The target is the co-chaperone DjlA N-terminal domain-containing protein from Bacteroidales.

Target sequence: MEELTHDAKIAVLRILNDIINADNIVKDIEVENMNEIARSFELADNYMDEVNNLVTLQALSIVRALSIDLKEKIAQMMGKMIVIDEDINYNEVKLYNAVCESCNIERDFNVEDYPGLTFSGPFVNPEDLMNII

Starting antibody Fv, numbered sequentially along each chain: VH: QVQLVQSGAEVKKPGASVKVSCKASGYTFTDYNINWVRQAPGQGLEWMGDIFPLIGFTQYDKKFQGRVTMTRDTSISTAYMELSRLRSDDTAVYYCARLTGQRRREDRGDVWGQGTTVTVSS VL: DIQMTQSPSFLSASVGDRVTITCRASQGIRDYLAWYQQKPEKAPKRLIYAASNLASGVPSRFSGSGSGTEFTLTISSLQPEDFATYYCQQRGNVPWTFGQGTKLEIK

This is the structural model for those sequences.
């Protein structure tokens, strides 16, 4: 079983932080999920200092180099972050798709697994998300 | 209709550089990687690298690292591959391609350019 | 890097024959494998994605199987338009390595 290195843990959290900031609206439940992941990664309480110092392109480079198994777990973490507040945000989905494309991650997010979710944004519909995903 | 249209054939001398263009149409250029694949005469396919046009993120096969540069101009939906310090064994057909992922639920189709022949001769 | 080894490198067959081409990965790649057909002076055409799924517009006589490190492309009854070179490609990890190719010629 493969484990993430420290740099990979920080890279994952950088990407998740970019996702929750995609429309400049950050919700408490998203921050709580970030902190829960950081604790599961056994990171210090000030982990955001390293996250903020890591440039997004560097984070993508680190994630792209990871194994298929680790990439699939990261895709699940990103999908959970998008749906955690029960409102699918169009900008977060776009960023999810961009990360998966740039890092060669096969998408594991499926809107049909989350019945009862709402969609925000004037141009988002379930079929468009399924085509993107 | 989705397509990738490449620049025309080139003849170069050893030591020179070549820059091949790849213009995309029929889809959102910034949403998908553009891959570069070459094929020497009578030889197989060789992946060189790719670029994600939205942010210009690149990755190269190690055998081309230091000689290849992949760029894009999002305003005209065009990707570029530049190969420097050309040698005779760089003679090949160079393809750009949108190589979509291996999603089991959905086939998005690969899209290939027509190829650009680069001949390196003294 | 993940190396892809095809066999055979060269195959001679008649119209109507059933042919099988194999591909072996140097590491496990689950089902992250594609099969391509290439005719002279043309770009490759994808036949199979995710090891076993037929790409849109590809005849049903083509099929793929396998997972992990061993994969097979089968043409159940060769047609005149099937004489070409065939490549496997792994998409499990960058670089996206191709097999060396199998040239299928008319007997």
């Amino acid at each position: 079983m493969e484990e993430l290195t420290h740099d990979a843990k920080i890279a994952v959290l950088r990407i998740l932080n970019d996702i929750i900031n995609a429309d400049n609206i950050v919700k408490d439940i998203e921050v709580e999920n970030m902190n829960e992941i950081a604790r599961s990664f056994e990171l210090a309480d000030n982990y955001m200092d390293e996250v903020n110092n890591l440039v997004t392109l560097q984070a993508l480079s680190i994630v792209r180099a990871l194994s298929i198994d680790l990439k699939e777990k990261i895709a699940q973490m990103m999908g959970k972050m998008i749906v955690i507040d029960e409102d699918i945000n169009y900008n977060e989905v776009k960023l999810y798709n961009a990360v998966c494309e740039s890092c060669n991650i096969e998408r594991d997010f499926n809107v049909e697994d989350y019945p009862g979710l709402t969609f925000s944004g004037p141009f988002v519909n379930p079929e468009d998300l399924m085509n993107i995903i | 209709q989705v397509q990738l249209v490449q620049s025309g054939a080139e003849v170069k001398k050893p030591g020179a550089s070549v820059k091949v263009s790849c213009k995309a149409s029929g889809y959102t250029f910034t949403d998908y990687n553009i891959n570069w694949v070459r094929q020497a005469p009578g030889q197989g396919l060789e992946w060189m690298g790719d670029i994600f046009p939205l942010i210009g993120f690149t990755q190269y096969d190690k055998k081309f690292q230091g000689r290849v540069t992949m760029t894009r101009d999002t305003s005209i939906s065009t990707a570029y591959m530049e190969l420097s310090r050309l040698r005779s064994d760089d003679t090949a057909v160079y393809y750009c391609a949108r190589l979509t992922g291996q999603r089991r639920r959905e086939d998005r189709g690969d899209v290939w350019g027509q190829g650009t022949t680069v001949t390196v001769s003294s | 890097d993940i190396q892809m080894t095809q066999s055979p490198s060269f195959l001679s067959a008649s119209v109507g024959d059933r042919v099988t081409i194999t591909c072996r990965a140097s590491q496990g790649i689950r089902d992250y494998l594609a099969w391509y057909q290439q005719k002279p002076e043309k770009a490759p055409k994808r036949l199979i994605y995710a090891a076993s799924n037929l790409a849109s517009g590809v005849p049903s006589r083509f099929s793929g199987s396998g997972s992990g490190t061993e994969f097979t492309l089968t043409i159940s009854s060769l047609q005149p338009e099937d004489f070409a070179t065939y490549y496997c490609q792994q998409r499990g990890n960058v670089p996206w390595t191709f097999g060396q190719g199998t040239k299928l010629e008319i007997k």

The structures and binding effects described here, however plausible, are computed rather than measured.

## Mutant 1: heavy 31 and 102

With heavy Asp31→Thr + heavy Gln102→Ser, the predicted interface is about as good as that of the parent (the best design so far, here the starting Fv). In CDR-H1, heavy Asp31 only grazes target Glu101, whereas threonine rests against target Ile133. In CDR-H3, serine loses the backbone hydrogen bond that heavy Gln102 makes with target Glu106. The gain and loss may cancel, and neither edit is kept.

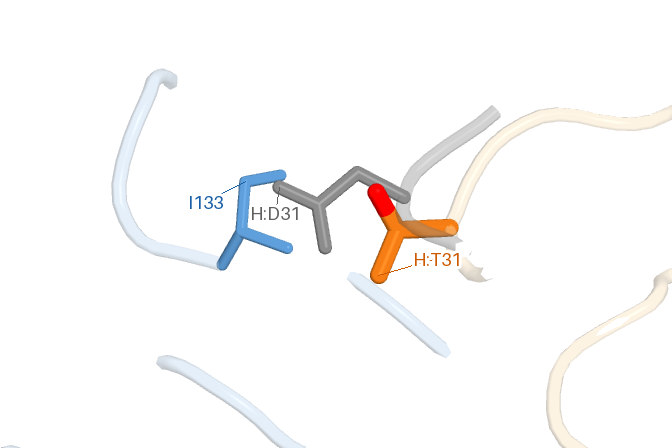
Heavy Asp31→Thr beside target Ile133, with the old side chain in gray, the new one in orange and the target in blue. Each close-up shows one of several predicted models, with close polar atoms joined by dashes; the text follows the consensus of the predictions, so the two can differ.

## Mutant 2: heavy 103 and 108

Heavy Arg103→Lys + heavy Arg108→Lys is modelled as roughly binding-neutral. Both CDR-H3 edits preserve positive charge. Heavy Lys103 keeps the backbone hydrogen bond to target Glu106 and adds packing there. Heavy Arg108 lies near the like charge of target Arg107, while the lysine has no lasting partner. Heavy Leu54 also gains contact with target Pro126 and Glu127, but these apparent benefits bring no clear improvement, and the parent stays.

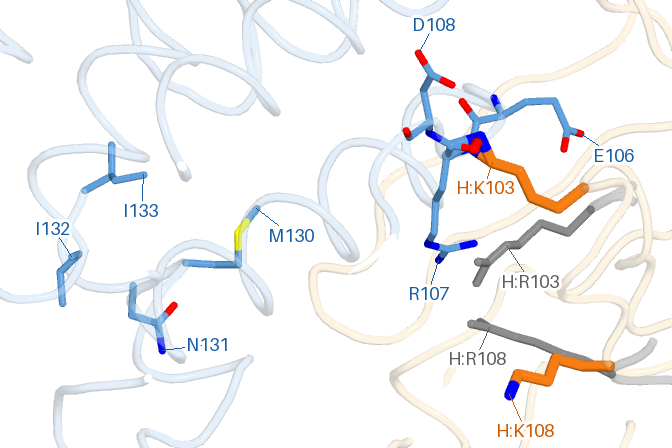
Heavy Arg103→Lys + heavy Arg108→Lys, with target Glu106, Arg107, Asp108 and Met130 through Ile133.

## Mutant 3: heavy 33 and light 32

The heavy Asn33→Tyr + light Tyr32→Trp mutant is expected to bind far more weakly than the parent. In the parent, heavy Asn33 in CDR-H1 holds target Glu101 through packing and hydrogen bonds involving both backbones. Light Tyr32 in CDR-L1 lies against target Ile68 and Glu106 and hydrogen-bonds to target Glu72. The mutant cannot be placed reliably on the target, so its contacts are unknown. Either larger side chain might crowd the interface, and both edits are dropped.

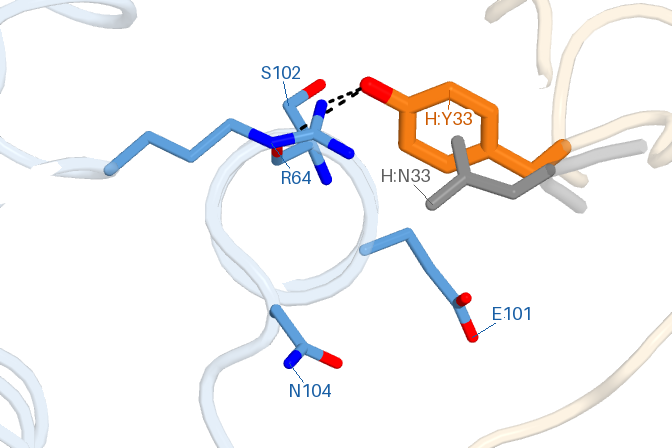
Heavy Asn33→Tyr with target Arg64, Glu101, Ser102 and Asn104.

## Mutant 4: heavy 108 and light 32

Against the parent, heavy Arg108→Thr + light Tyr32→Leu is predicted to leave binding about unchanged. Threonine removes the positive charge near target Arg107. Light Leu32 still meets target Glu106, but gives up target Ile68 and the hydrogen bond to target Glu72. The binder repositions, with heavy Gln59 gaining a hydrogen bond to target Asn104 and heavy Phe57 leaving target Ser61. Reduced repulsion may offset the losses, or neither position may matter much. The parent is retained.

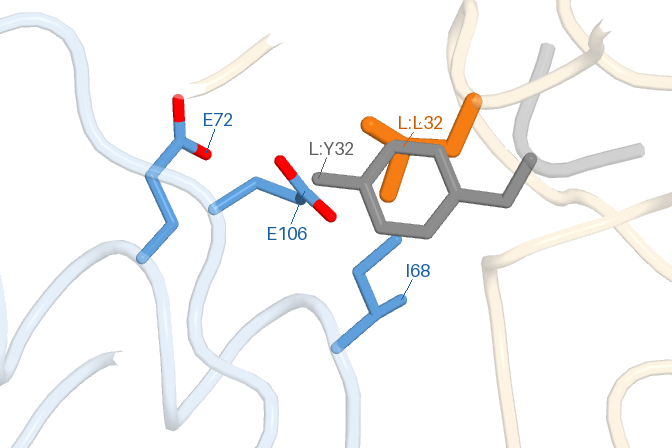
Light Tyr32→Leu with target Ile68, Glu72 and Glu106.

## Mutant 5: heavy 52

Heavy Phe52→Leu, placed in the parent, appears favorable to predicted binding. This CDR-H2 position faces a target helix, where leucine keeps contact with Ala98 and Glu101 but not Ser102. The binder settles differently: heavy Asp31 forms a salt bridge with target Lys94, heavy Leu54 leans on that lysine, and light Arg91 gains a backbone hydrogen bond to target Asn104. The benefit probably comes from this repositioning. This mutant becomes the parent.

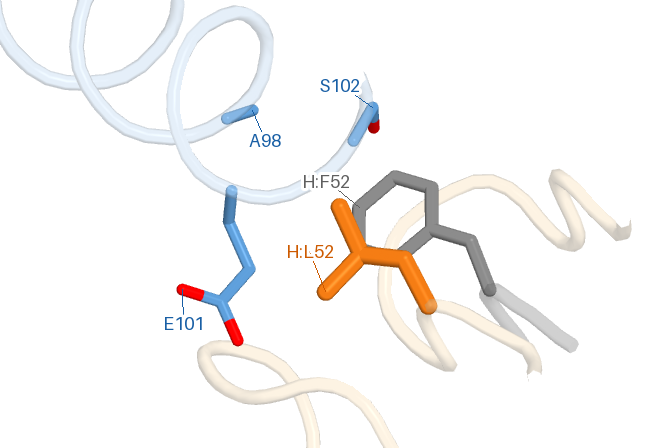
Heavy Phe52→Leu with target Ala98, Glu101 and Ser102.

## Mutant 6: heavy 33 and 108

With heavy Asn33→Arg + heavy Arg108→Lys, the computed interface is far worse than the parent's. No dependable binding arrangement emerges. Heavy Arg108 has no stable target contact in this parent, and lysine there is tolerated in mutant 2. Suspicion therefore falls on heavy position 33, where a long arginine is unlikely to reproduce asparagine's close fit to target Glu101. Neither edit is kept.

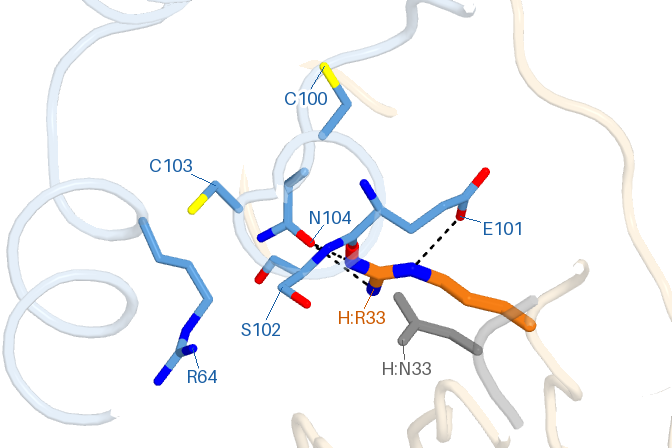
Heavy Asn33→Arg with target Arg64 and Cys100 through Asn104.

## Mutant 7: heavy 33 and 52

Heavy Asn33→Ser + heavy Leu52→Phe hinders predicted binding. Serine still touches and hydrogen-bonds to target Glu101, though the bond to that residue's backbone is gone. Phenylalanine regains target Ser102. Elsewhere, heavy Leu54 loses target Lys94, light Arg91 loses target Asn104, and light Val94 loses target Arg64. Undoing the edit of mutant 5 could by itself explain the decline, so the effect of serine is uncertain. The parent stays.

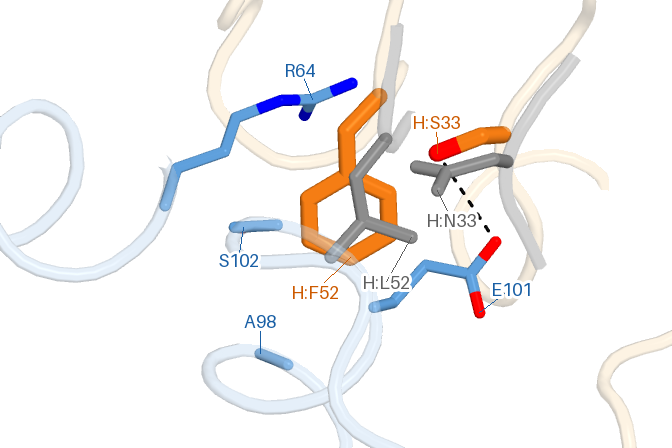
Heavy Asn33→Ser + heavy Leu52→Phe with target Arg64, Ala98, Glu101 and Ser102.

## Mutant 8: heavy 52 and 101

The heavy Leu52→Phe + heavy Gly101→Thr mutant is expected to bind more strongly than the parent. Phenylalanine again reaches target Ser102. In CDR-H3, threonine brushes target Asn104 and Glu106, where glycine makes no lasting contact. Heavy Ile55 gains target Leu57 and light Tyr32 hydrogen-bonds to target Glu106, while the contacts with target Lys94 and the packing of light Val94 against target Arg64 fall away.

This mutant differs from the starting Fv only by heavy Thr101, which thus accounts for its advantage over that design. The threonine's own contacts are slight, so it may work by stiffening the loop. Both edits carry forward.

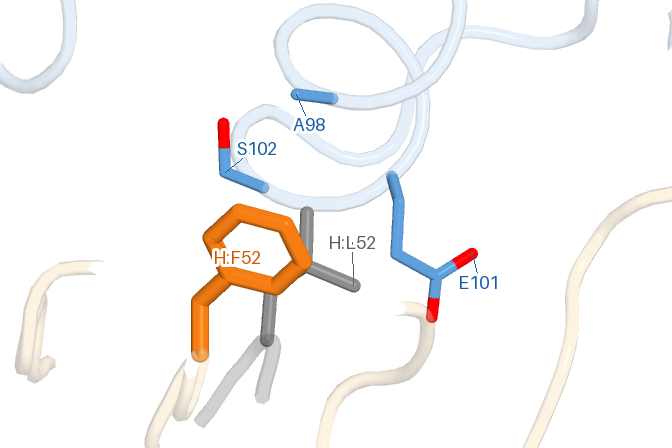
Heavy Leu52→Phe with target Ala98, Glu101 and Ser102.

## Mutant 9: heavy 52 and light 93

Against the parent, heavy Phe52→Ser + light Asn93→Ser is predicted to give a poorer binder. Heavy Ser52 only skims target Arg64 and Ser102, giving up the ring's packing on the helix, and heavy Phe57 loses target Leu60 and Ser102. In CDR-L3, light Ser93 loses contacts that are already marginal. Lost packing around heavy position 52 is the likelier cause, apparently outweighing gains such as a salt bridge from light Arg91 to target Glu106. Both edits are dropped.

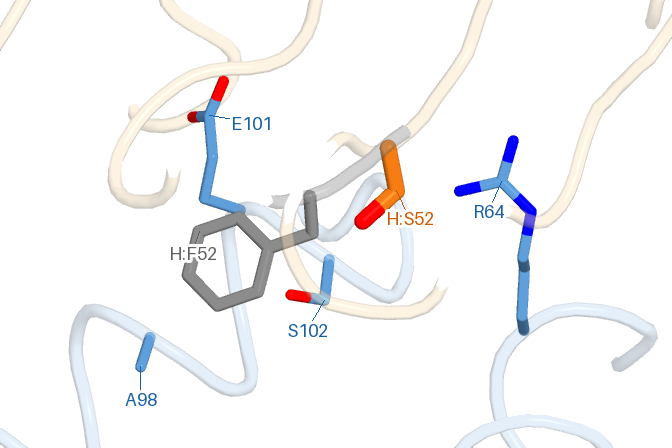
Heavy Phe52→Ser with target Arg64, Ala98, Glu101 and Ser102.

## Mutant 10: heavy 101 and light 30

Heavy Thr101→Ile + light Arg30→Tyr appears strongly unfavorable to modelled binding. Isoleucine sits against target Asn104 and Ile105, making fuller contact than threonine. In CDR-L1, tyrosine keeps target Ile68 but trades arginine's salt bridges with target Asp69 and Glu72 for a hydrogen bond to the aspartate. Losing positive charge at this acidic patch is a plausible cause, although the isoleucine cannot be ruled out. The parent is retained.

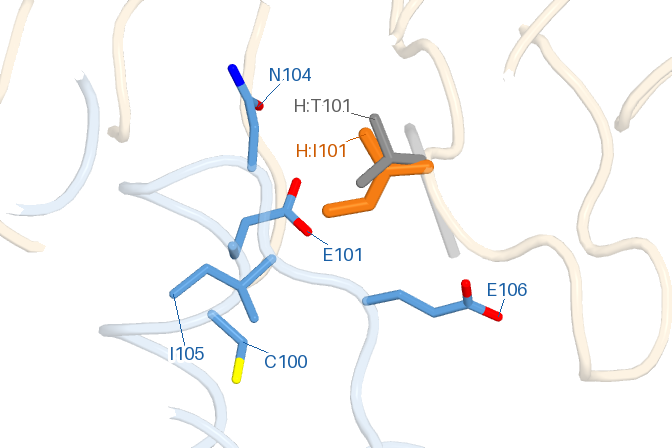
Heavy Thr101→Ile with target Cys100, Glu101, Asn104, Ile105 and Glu106.

## Mutant 11: heavy 52 and light 30

With heavy Phe52→Tyr + light Arg30→Tyr, the predicted interface is much worse than the parent's. The complex is too uncertain for its contacts to be read. Light position 30 again loses the charge that pairs with target Asp69 and Glu72, which fits the explanation for mutant 10. The added hydroxyl at heavy position 52 could also crowd the target helix. Neither edit is kept.

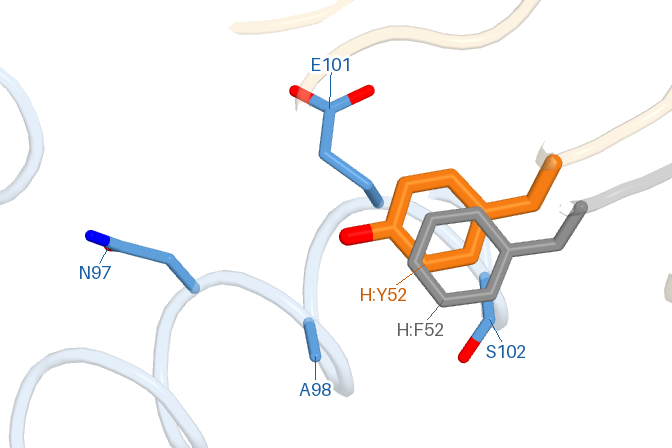
Heavy Phe52→Tyr with target Asn97, Ala98, Glu101 and Ser102.

## Mutant 12: heavy 101 and light 94

Heavy Thr101→Val + light Val94→Asp helps predicted binding. Valine, shaped like threonine but nonpolar, turns glancing contact into packing along the target loop at Asn104, Ile105 and Glu106. In CDR-L3, light Val94 hardly reaches target Arg64, whereas aspartate lies against it and forms a salt bridge. Heavy Phe57 loses that arginine, and heavy Ile55 loses target Leu57. Either edit could supply the gain, and both pass into the new parent.

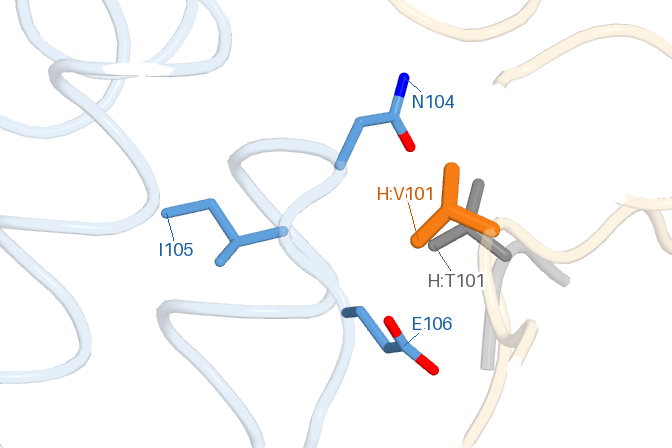
Heavy Thr101→Val with target Asn104, Ile105 and Glu106.

## Mutant 13: heavy 50

The heavy Asp50→Glu mutant is expected to bind more weakly than the parent. This CDR-H2 position keeps its salt bridge with target Arg64 and adds packing there, and heavy Asn33 gains a hydrogen bond to target Glu101. However, heavy Phe57 loses target Leu57, and heavy Gln102 no longer rests on target Glu106. The longer acid may nudge the surrounding interface out of place. The edit is dropped.

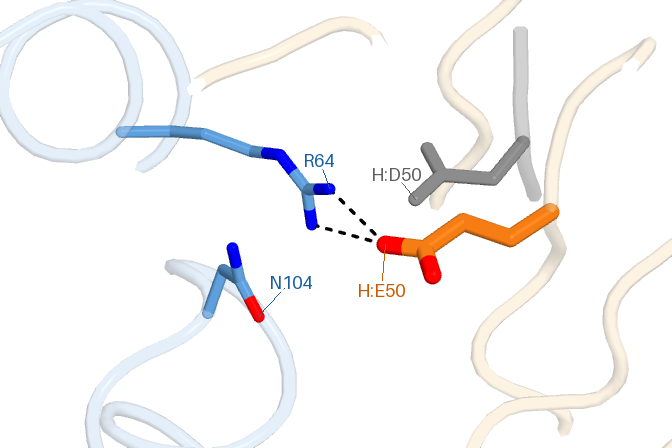
Heavy Asp50→Glu with target Arg64 and Asn104.

## Mutant 14: heavy 104

Against the parent, heavy Arg104→Lys is predicted to leave binding much the same. In CDR-H3, lysine preserves the backbone hydrogen bond to target Glu106 but loses the packing there and the salt bridges with target Glu106 and Asp108. The contacts do not explain why this costs so little, though the retained charge may suffice. The parent stays.

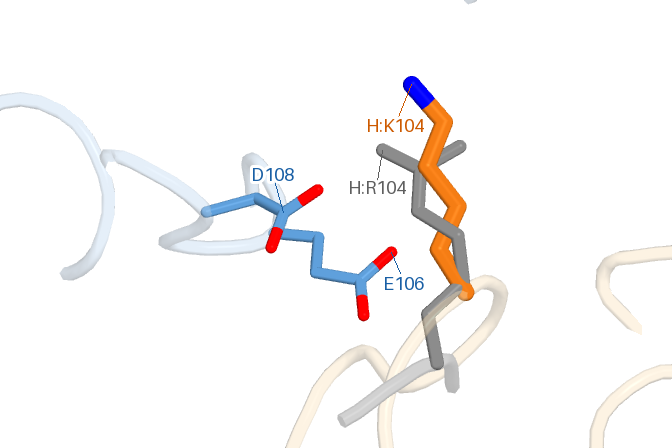
Heavy Arg104→Lys with target Glu106 and Asp108.

## What the predictions favor

The best design overall is mutant 12, with far better predicted binding than the starting Fv and a confidently modelled interface. Its net edits are heavy Gly101→Val + light Val94→Asp.

Final sequence: VH: QVQLVQSGAEVKKPGASVKVSCKASGYTFTDYNINWVRQAPGQGLEWMGDIFPLIGFTQYDKKFQGRVTMTRDTSISTAYMELSRLRSDDTAVYYCARLTVQRRREDRGDVWGQGTTVTVSS VL: DIQMTQSPSFLSASVGDRVTITCRASQGIRDYLAWYQQKPEKAPKRLIYAASNLASGVPSRFSGSGSGTEFTLTISSLQPEDFATYYCQQRGNDPWTFGQGTKLEIK

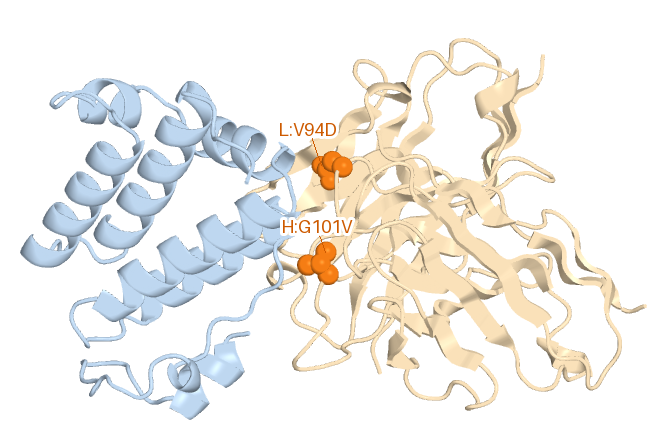
The whole final complex, with the target in pale blue, the binder in pale orange and the side chains that differ from the start as orange spheres.

At the target helix bearing Glu101, the predictions favor a compact hydrogen-bonding residue at heavy 33, with asparagine best supported, and a hydrophobic one at heavy 52. Leucine beats phenylalanine there in the starting Fv but is untested in the final design. Heavy Phe57 extends the packing to target Leu57 and Leu60. Against the target loop from Asn104 to Glu106, a small branched residue at heavy 101, threonine or valine, is favored over glycine.

The favored charges complement the target: aspartates at heavy 50 and light 94 face target Arg64, and light Arg30 faces target Asp69 and Glu72. Lysine is tolerated in place of arginine at heavy 103 and 104, and heavy 108 appears permissive.

The predictions argue against lengthening heavy Asp50. On the less certain evidence of paired edits, they also disfavor bulky residues at heavy 33, serine at heavy 52 and tyrosine in place of light Arg30.